The surface the binder covers is a patchwork of helices and loops on the methyltransferase tpcH from Colletotrichum, with greasy, polar and charged side chains lying close together. The binder is a minibinder of 77 residues.

The target sequence, which may be a single domain of the protein: MFRILKPGGRLATSTWAFEGWVPGTFEALTNLSLPNQKPVAWPQESCQLTRIWSPGMWDSDYFTAAMYKNVGFKDVRPDVVSDPVLFHSPEQFCAVYQGLQFSVVEKYWSKEEKEKLTPRLAETFTKYLRKKHNGDPFGFERSFVVCSGTKPLK

The starting binder: ETFKDFNGKEYSKDDIKDFLKIDADDFDGFQLLALVEFDDGSKVAVFQKDPNEMVMAELKPGSNDAIVKYYKAPPTL

A model of the two together, with the target as the first chain:
């Protein structure tokens, strides 16, 4: 990105800082297993999800700003922007996050776990969330690292 | 023995220790991706072992103890 900017051009990026549903729903997965086996691999902390395909600590404003400065950007302005998410039902939650849930499955689960346990994933989350929230709407914290910087003049 | 930044500048382990108050012996062979000081006096170094493994050291102003964070992608679960 730096090389394709004009001198004086400004870059802005946004990356996941925190996905609160990860720690907030981890308990739902602690007993999901094949018979006589350990529970399935599942992220407990937000960064264990957000770093699956992203080498580096882009969930950190300090890391992001340091990388901007290292490449040569000036007037580097990192920030963490809160954008919480609200759900009216556990089914809505699963529909929104299904892709991320399946990405964990594809990366970490054995062939047998994928075949036998993936069909139970939605009910595992929905039963947990309905019990935890007594059928009421619920939400999770969510935030993004937003960083910007200016390419120096020649 | 030394760490080379993106611009080719070399830093000894003593340079790293003077800057961040950390012992860089555990990072032998790592690439130094960043060595920066922020306006609030915070100091950060980023070391990369390979495309999927990095270390970030952070020293807050007034602290004698840097926080070292180890990152690997994909995360181990």
């Amino acid at each position: 990105m730096f090389r394709i900017l004009k001198p004086g051009g400004r870059l802005a990026t946004s990356t996941w800082a925190f996905e609160g549903w990860v720690p907030g729903t981890f308990e739902a997965l602690t007993n999901l297993s094949l018979p006589n086996q350990k529970p399935v691999a599942w992220p407990q902390e937000s960064c264990q999800l957000t770093r699956i395909w992203s080498p580096g600590m882009w969930d950190s404003d300090y890391f992001t700003a340091a990388m901007y400065k290292n490449v040569g950007f000036k007037d580097v302005r990192p920030d963490v922007v809160s954008d919480p998410v609200l759900f009216h039902s556990p089914e809505q939650f699963c529909a929104v996050y299904q892709g991320l849930q399946f990405s964990v499955v594809e990366k970490y689960w054995s062939k047998e776990e994928k075949e036998k346990l993936t069909p139970r994933l939605a009910e595992t989350f929905t039963k947990y969330l309905r019990k935890k929230h007594n059928g009421d709407p619920f939400g999770f914290e969510r935030s993004f690292v937003v960083c910007s910087g200016t390419k120096p003049l020649k | 023995e030394t760490f080379k930044d993106f611009n080719g500048k070399e830093y000894s382990k003593d340079d790293i220790k003077d800057f961040l108050k950390i012992d860089a012996d555990d990072f032998d062979g790592f690439q130094l991706l960043a060595l920066v000081e922020f306006d609030d006096g915070s100091k950060v170094a980023v070391f990369q072992k390979d495309p999927n493994e990095m270390v970030m050291a952070e020293l807050k102003p007034g602290s004698n103890d840097a926080i070292v964070k180890y990152y690997k992608a994909p995360p181990t679960l």

All structures and outcomes here are computed, and none is measured. Each trial alters the working design, meaning the best one so far, and is compared with it. Substitutions are always in the binder, and target residues are identified as such. The starting binder cannot be placed reliably on the target, so we begin with no trustworthy contacts.

## Trial 1: positions 6, 34 and 36

F6E puts an acid in a loop, while A34H and V36F add rings to the third strand. Which direction does predicted binding move?

Downward. The binder still has no dependable placement, and we cannot divide the blame among three substitutions.

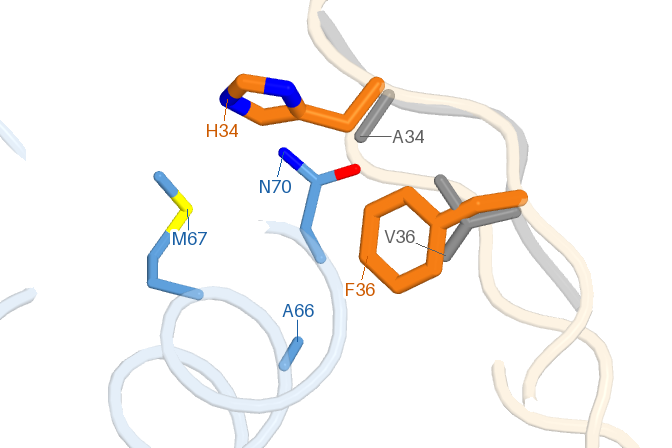
V36F and A34H near target A66, M67 and N70, with the old binder laid onto the new pose, old side chains in gray, new ones in orange and target residues in blue. In every panel, a dashed line is a polar contact in that particular model; a bond that most other predictions lack is treated as absent in the text.

## Trial 2: positions 33, 54 and 71

L33Y, M54R and Y71H alter the third, fifth and sixth strands. True or false: together they change predicted binding very little.

False; it deteriorates. Two greasy side chains gain polar groups, but with the pose unresolved, no contact explains the loss.

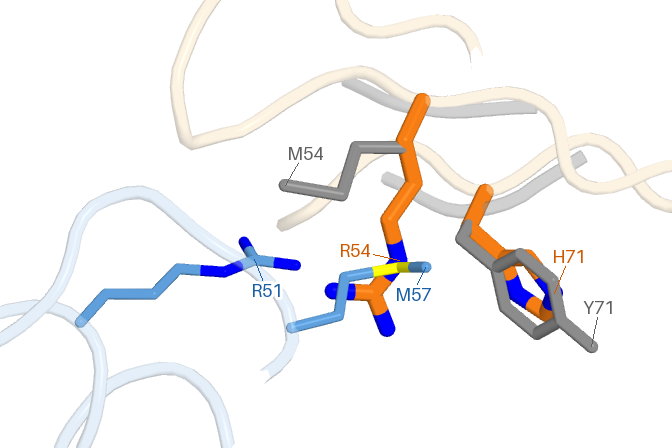
M54R and Y71H near target R51 and M57, with the old binder laid onto the new pose.

## Trial 3: positions 51, 55 and 56

P51V removes a loop proline, and V55W and M56S enlarge and shrink neighbors in the fifth strand. Would this make the binder worse or better?

Worse, by prediction. Adjacent strand residues usually point to opposite faces, so both sides of the sheet may be disturbed. The pose remains uncertain.

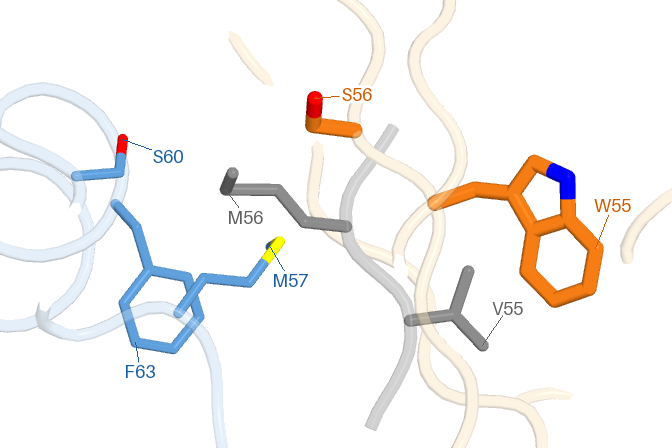
M56S and V55W with target M57, S60 and F63.

## Trial 4: position 34

A34E on its own exchanges a methyl group in the third strand for a longer, negatively charged side chain. Is there any predicted binding penalty?

Yes, there is. A carboxylate needs water or a polar partner, though without a settled pose we cannot tell what this one finds.

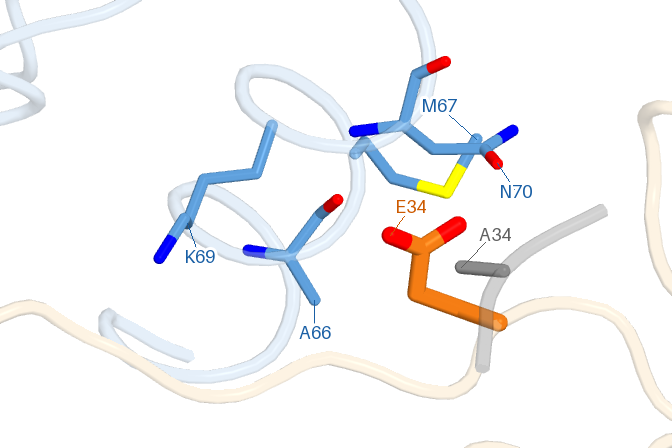
A34E with target A66, M67, K69 and N70.

## Trial 5: position 34 again

A34I gives the same alanine's place to a branched hydrocarbon. What is your call: keep, cut or indifferent?

Cut; predicted binding worsens. Isoleucine generally suits strands, yet it helps this unplaced binder no more than the acid does.

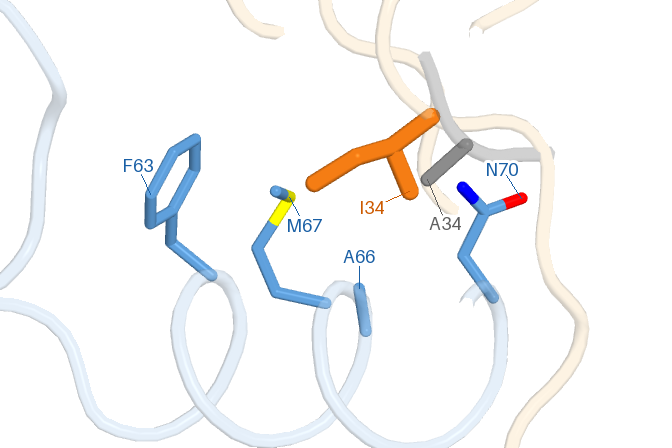
A34I with target F63, A66, M67 and N70.

## Trial 6: position 33

L33M swaps a branched side chain in the third strand for a flexible one of similar size. Which way does modelled binding go?

Down. Even this conservative exchange costs something, and there is no reliable interface to tell us why.

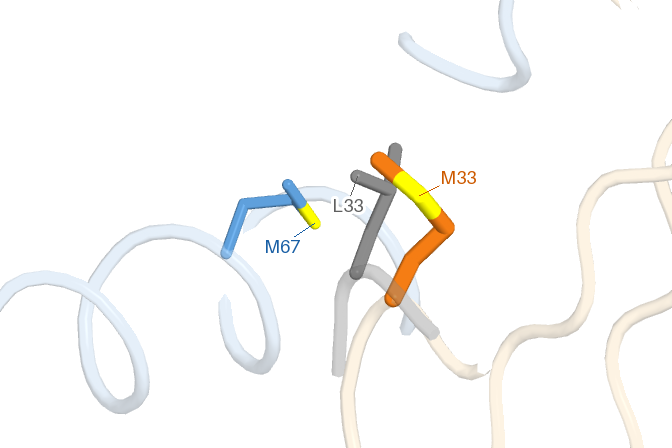
L33M beside target M67.

## Trial 7: positions 54, 56 and 77

M54E and M56L replace two methionines in the fifth strand, and L77Q makes the last residue polar. True or false: predicted binding hardly moves.

False; it declines. The loss of hydrophobic surface could matter, but that is a guess, since the binder's position is still unclear.

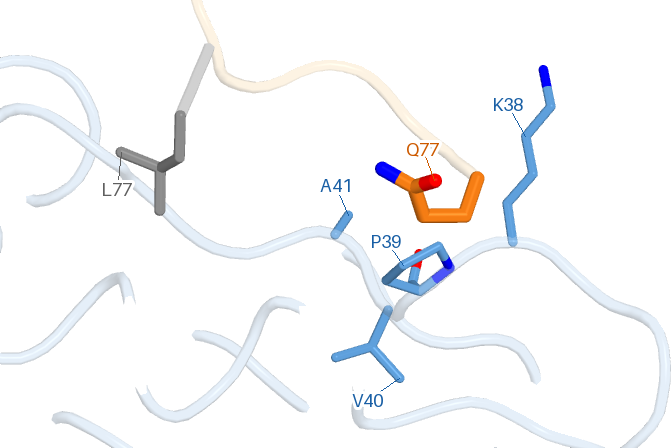
L77Q near target K38, P39, V40 and A41, with the old binder laid onto the new pose.

## Trial 8: position 77

Suppose we make only L77M, which keeps the end of the chain greasy. Would you expect a worse binder or a better one?

The prediction is worse, again with no firm pose. Hydrophobic character alone does not seem enough to stand in for this leucine.

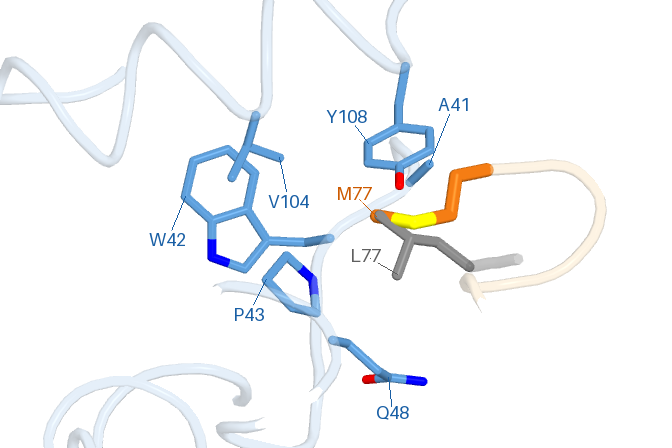
L77M with target A41, W42, P43, Q48, V104 and Y108.

## Trial 9: position 74

P74M replaces a proline in the binder's tail. Does it carry a penalty in computed binding?

It does. Proline restricts the backbone, so the tail may become looser, although we have no dependable contacts to test that idea.

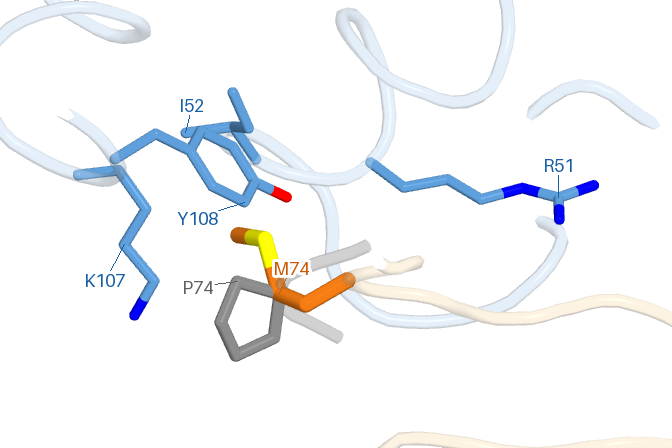
P74M with target R51, I52, K107 and Y108.

## Trial 10: position 73

A73L adds hydrocarbon bulk one residue earlier in the tail. Should we keep it, cut it or be indifferent?

Cut it; expected binding falls. The extra greasy surface leaves the binder as hard to place as before.

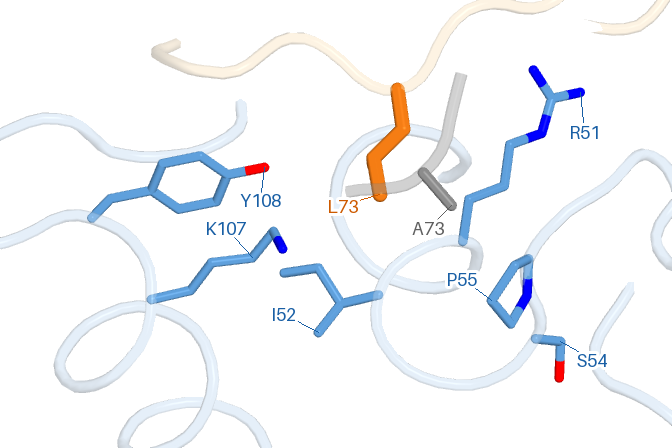
A73L with target R51, I52, S54, P55, K107 and Y108.

## Trial 11: positions 6, 38 and 51

F6H and P51T make two loop positions more polar, and F38E puts an acid in the third strand. Where does predicted binding head?

Downward. Three nonpolar residues go at once, and the uncertain pose singles out none of them.

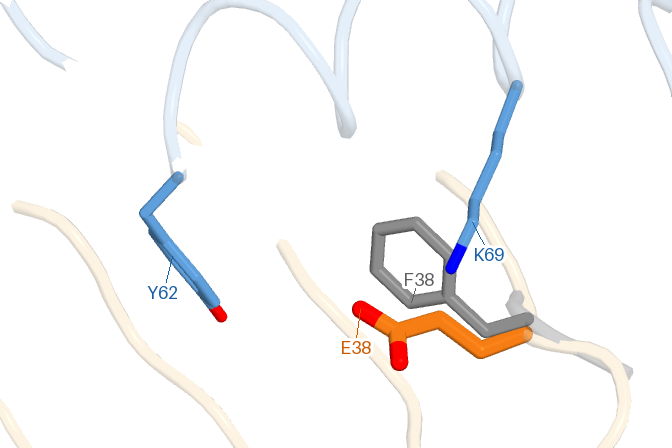
F38E near target Y62 and K69, with the old binder laid onto the new pose.

## Trial 12: position 71

Y71W enlarges an aromatic side chain in the sixth strand. True or false: modelled binding changes very little.

True. The larger ring appears tolerated, but it brings neither a gain nor a convincing pose, so the tyrosine stays.

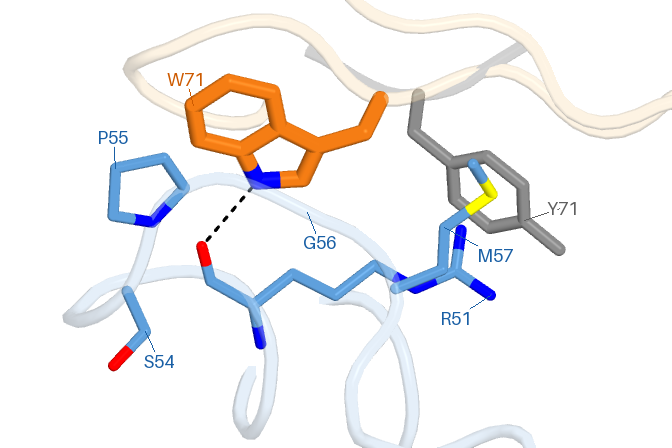
Y71W with target R51, S54, P55, G56 and M57.

## Trial 13: positions 29, 38 and 74

G29D and P74I replace a loop glycine and the tail proline, while F38L trims a ring from the third strand. Would binding be worse or better?

Neither, as predicted, and the pose stays unresolved. The three may be harmless individually or may cancel out. None is carried forward.

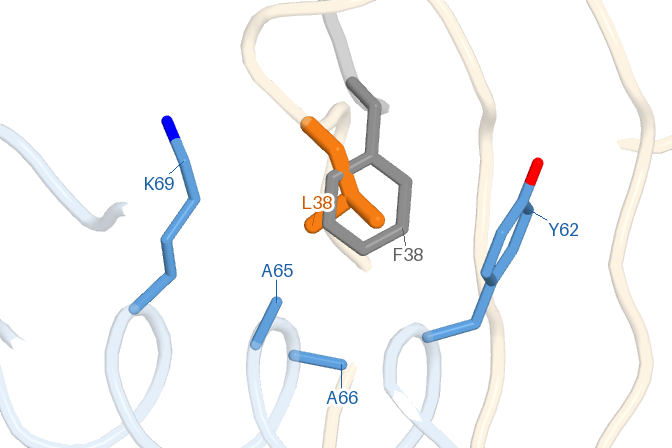
F38L with target Y62, A65, A66 and K69.

## Trial 14: positions 38, 52 and 58

F38W enlarges that ring, N52M makes a loop greasier, and E58L removes an acid from the fifth strand. Is there a predicted cost to binding?

Yes. The added hydrophobic bulk yields no credible placement, and the working design remains the starting binder.

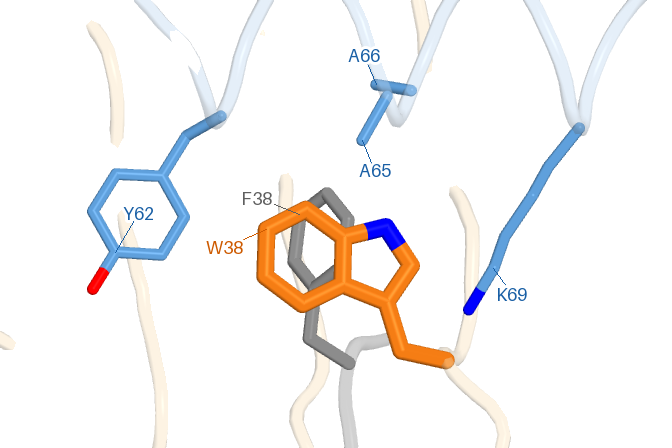
F38W with target Y62, A65, A66 and K69.

## Trial 15: position 58

E58R reverses the charge on that fifth-strand glutamate, which has no contacts we can trust. Keep, cut or indifferent?

Keep; predicted binding improves. The binder now has a confident pose, in which R58 hydrogen-bonds to target Y62 and lies against it. Arginine's long chain and flat, hydrogen-donating tip suit a tyrosine, and that pairing plausibly helps fix the binder in place. E58R enters the working design.

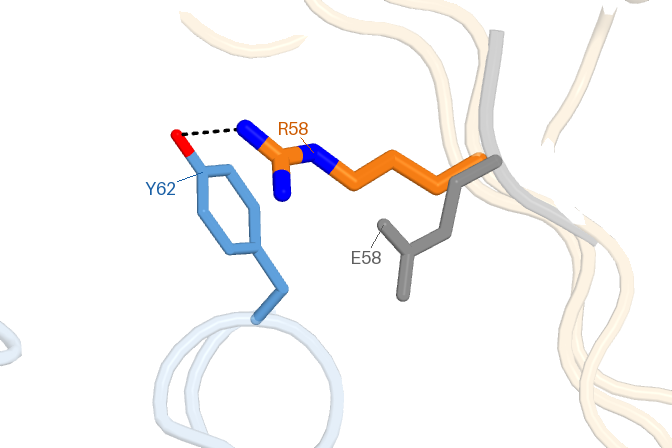
E58R beside target Y62.

## Trial 16: position 73

A73H puts an imidazole ring in the tail, where the alanine makes no consistent contact with the target. Which direction does predicted binding take?

Upward. H73 forms hydrogen bonds with the backbone of target R51 and S54, and rests against target W53, S54 and P55. A ring that can both pack and hydrogen-bond seems well matched to this exposed backbone. The leucine of trial 10 could offer only packing, although it was tried before the binder had a settled pose. A73H is carried forward.

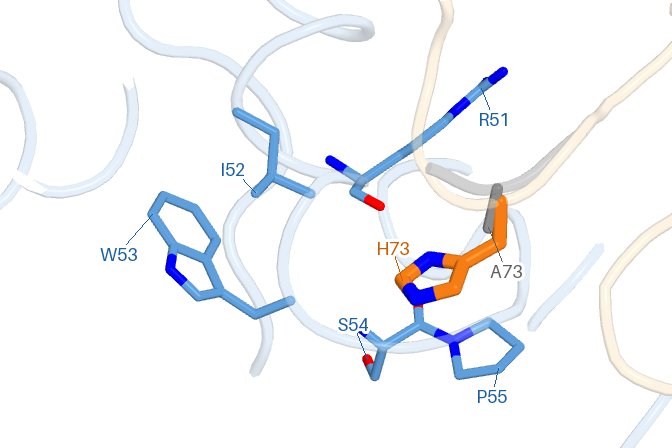
A73H with target R51, I52, W53, S54 and P55.

## Trial 17: position 71

Y71N shortens a tyrosine that lies against target R51, P55, G56 and M57 and hydrogen-bonds to the backbone of target S54 and G56. True or false: this changes predicted binding very little.

False; it improves. N71 gives up much of that packing, but still touches target M57 and gains a hydrogen bond to target R51. A compact amide may fit beside the arginine more comfortably than a large ring does, which would agree with tryptophan bringing no gain earlier. Y71N joins the working design.

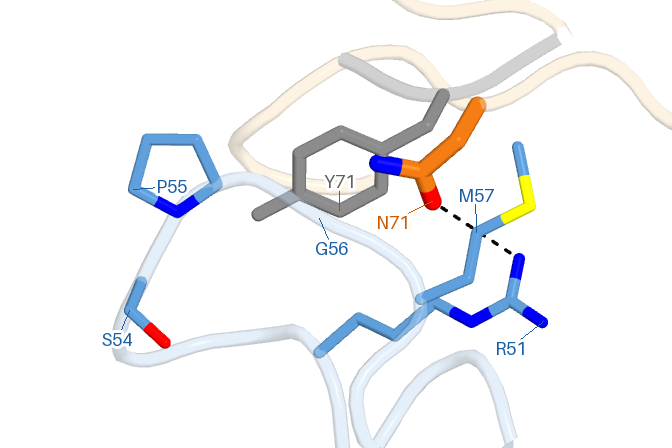
Y71N with target R51, S54, P55, G56 and M57.

## Trial 18: positions 6, 34 and 38

F6S, A34E and F38M come together. Binder F6 only grazes target N70, A34 sits against target A66 and N70, and F38 covers target Y62, A65, A66 and K69. Would the three make the binder worse or better?

Better, by prediction. S6 settles against target N70. E34 keeps the alanine's contacts and reaches target K69, forming a salt bridge, while M38 retains only target Y62 and A65. Elsewhere, binder M56 gains contact with target Y62 and binder M54 loses target P55.

The salt bridge is a tempting explanation, but recall that A34E alone lowers predicted binding in trial 4. It may need the established pose, or the room that a slimmer residue 38 leaves around the lysine. We cannot credit any one substitution, and all three are retained.

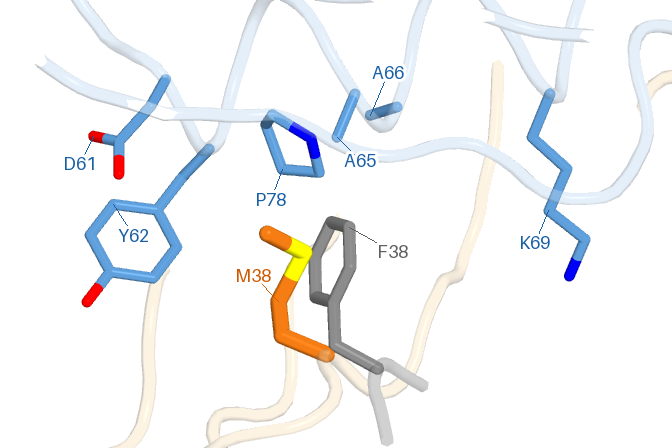
F38M with target D61, Y62, A65, A66, K69 and P78.

## Trial 19: positions 46, 56 and 71

V46I, M56F and N71Q each enlarge an interface residue. Binder V46 touches target F63 and M67, and M56 nestles against target M57, Y62 and F63. Binder N71 contacts target M57 and hydrogen-bonds to target R51 and the backbone of target G56. Is there any binding penalty?

Yes, a large one is predicted, and the binder can no longer be placed with confidence. Extra bulk may crowd the fit around target F63, or the longer amide may miss its hydrogen bonds. The trial cannot separate these possibilities, and all three substitutions are dropped.

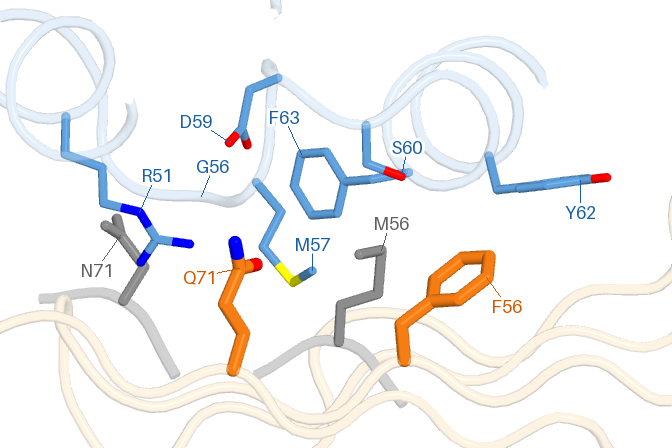
M56F and N71Q with target R51, G56, M57, D59, S60, Y62 and F63.

## What the target asks of a binder

The best design is the one from trial 18, carrying F6S, A34E, F38M, E58R, Y71N and A73H. It has a confidently modelled interface and is predicted to bind far better than the starting binder.

Its sequence: ETFKDSNGKEYSKDDIKDFLKIDADDFDGFQLLELVEMDDGSKVAVFQKDPNEMVMARLKPGSNDAIVKYNKHPPTL

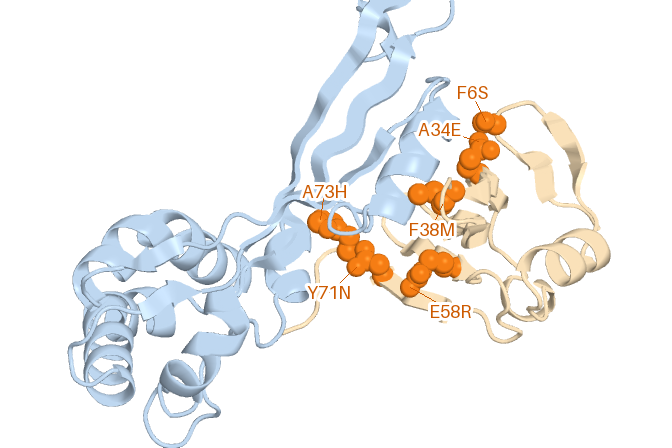
The final complex, with the target in pale blue, the binder in pale orange and the side chains that differ from the start as orange spheres.

The predictions favor a sheet that lays moderately sized nonpolar side chains against the target helix bearing Y62, F63, A66 and M67. Binder L33, V36, M38, V44, V46, M54 and M56 supply that surface. Target Y62 also attracts polar partners, taking hydrogen bonds from binder D40 and R58, and the arginine is the substitution that first gives a confident pose. Farther along the helix, the favored design pairs an acid at binder 34 with target K69, sets a small serine at 6 against target N70, and reaches both through backbone hydrogen bonds from binder L33 and L35. The acid and the serine are supported only as part of a set.

Along target R51 to M57, the predictions favor side chains that can hydrogen-bond: a short amide at binder 71 and a histidine at 73. The tail then extends the interface, with binder P74 against target K107, P75 against target Q48, R51 and I52, and L77 against target A41, W42, P43, Q48 and Y108.

The clearest thing to avoid is enlarging binder 46, 56 and 71 together. The predictions also discourage methionine at 33, 74 or 77, isoleucine at 34 and leucine at 73, though these are weaker warnings because they come from a binder with no settled pose. As A34E shows, a substitution that loses in one design can belong to an improvement in another.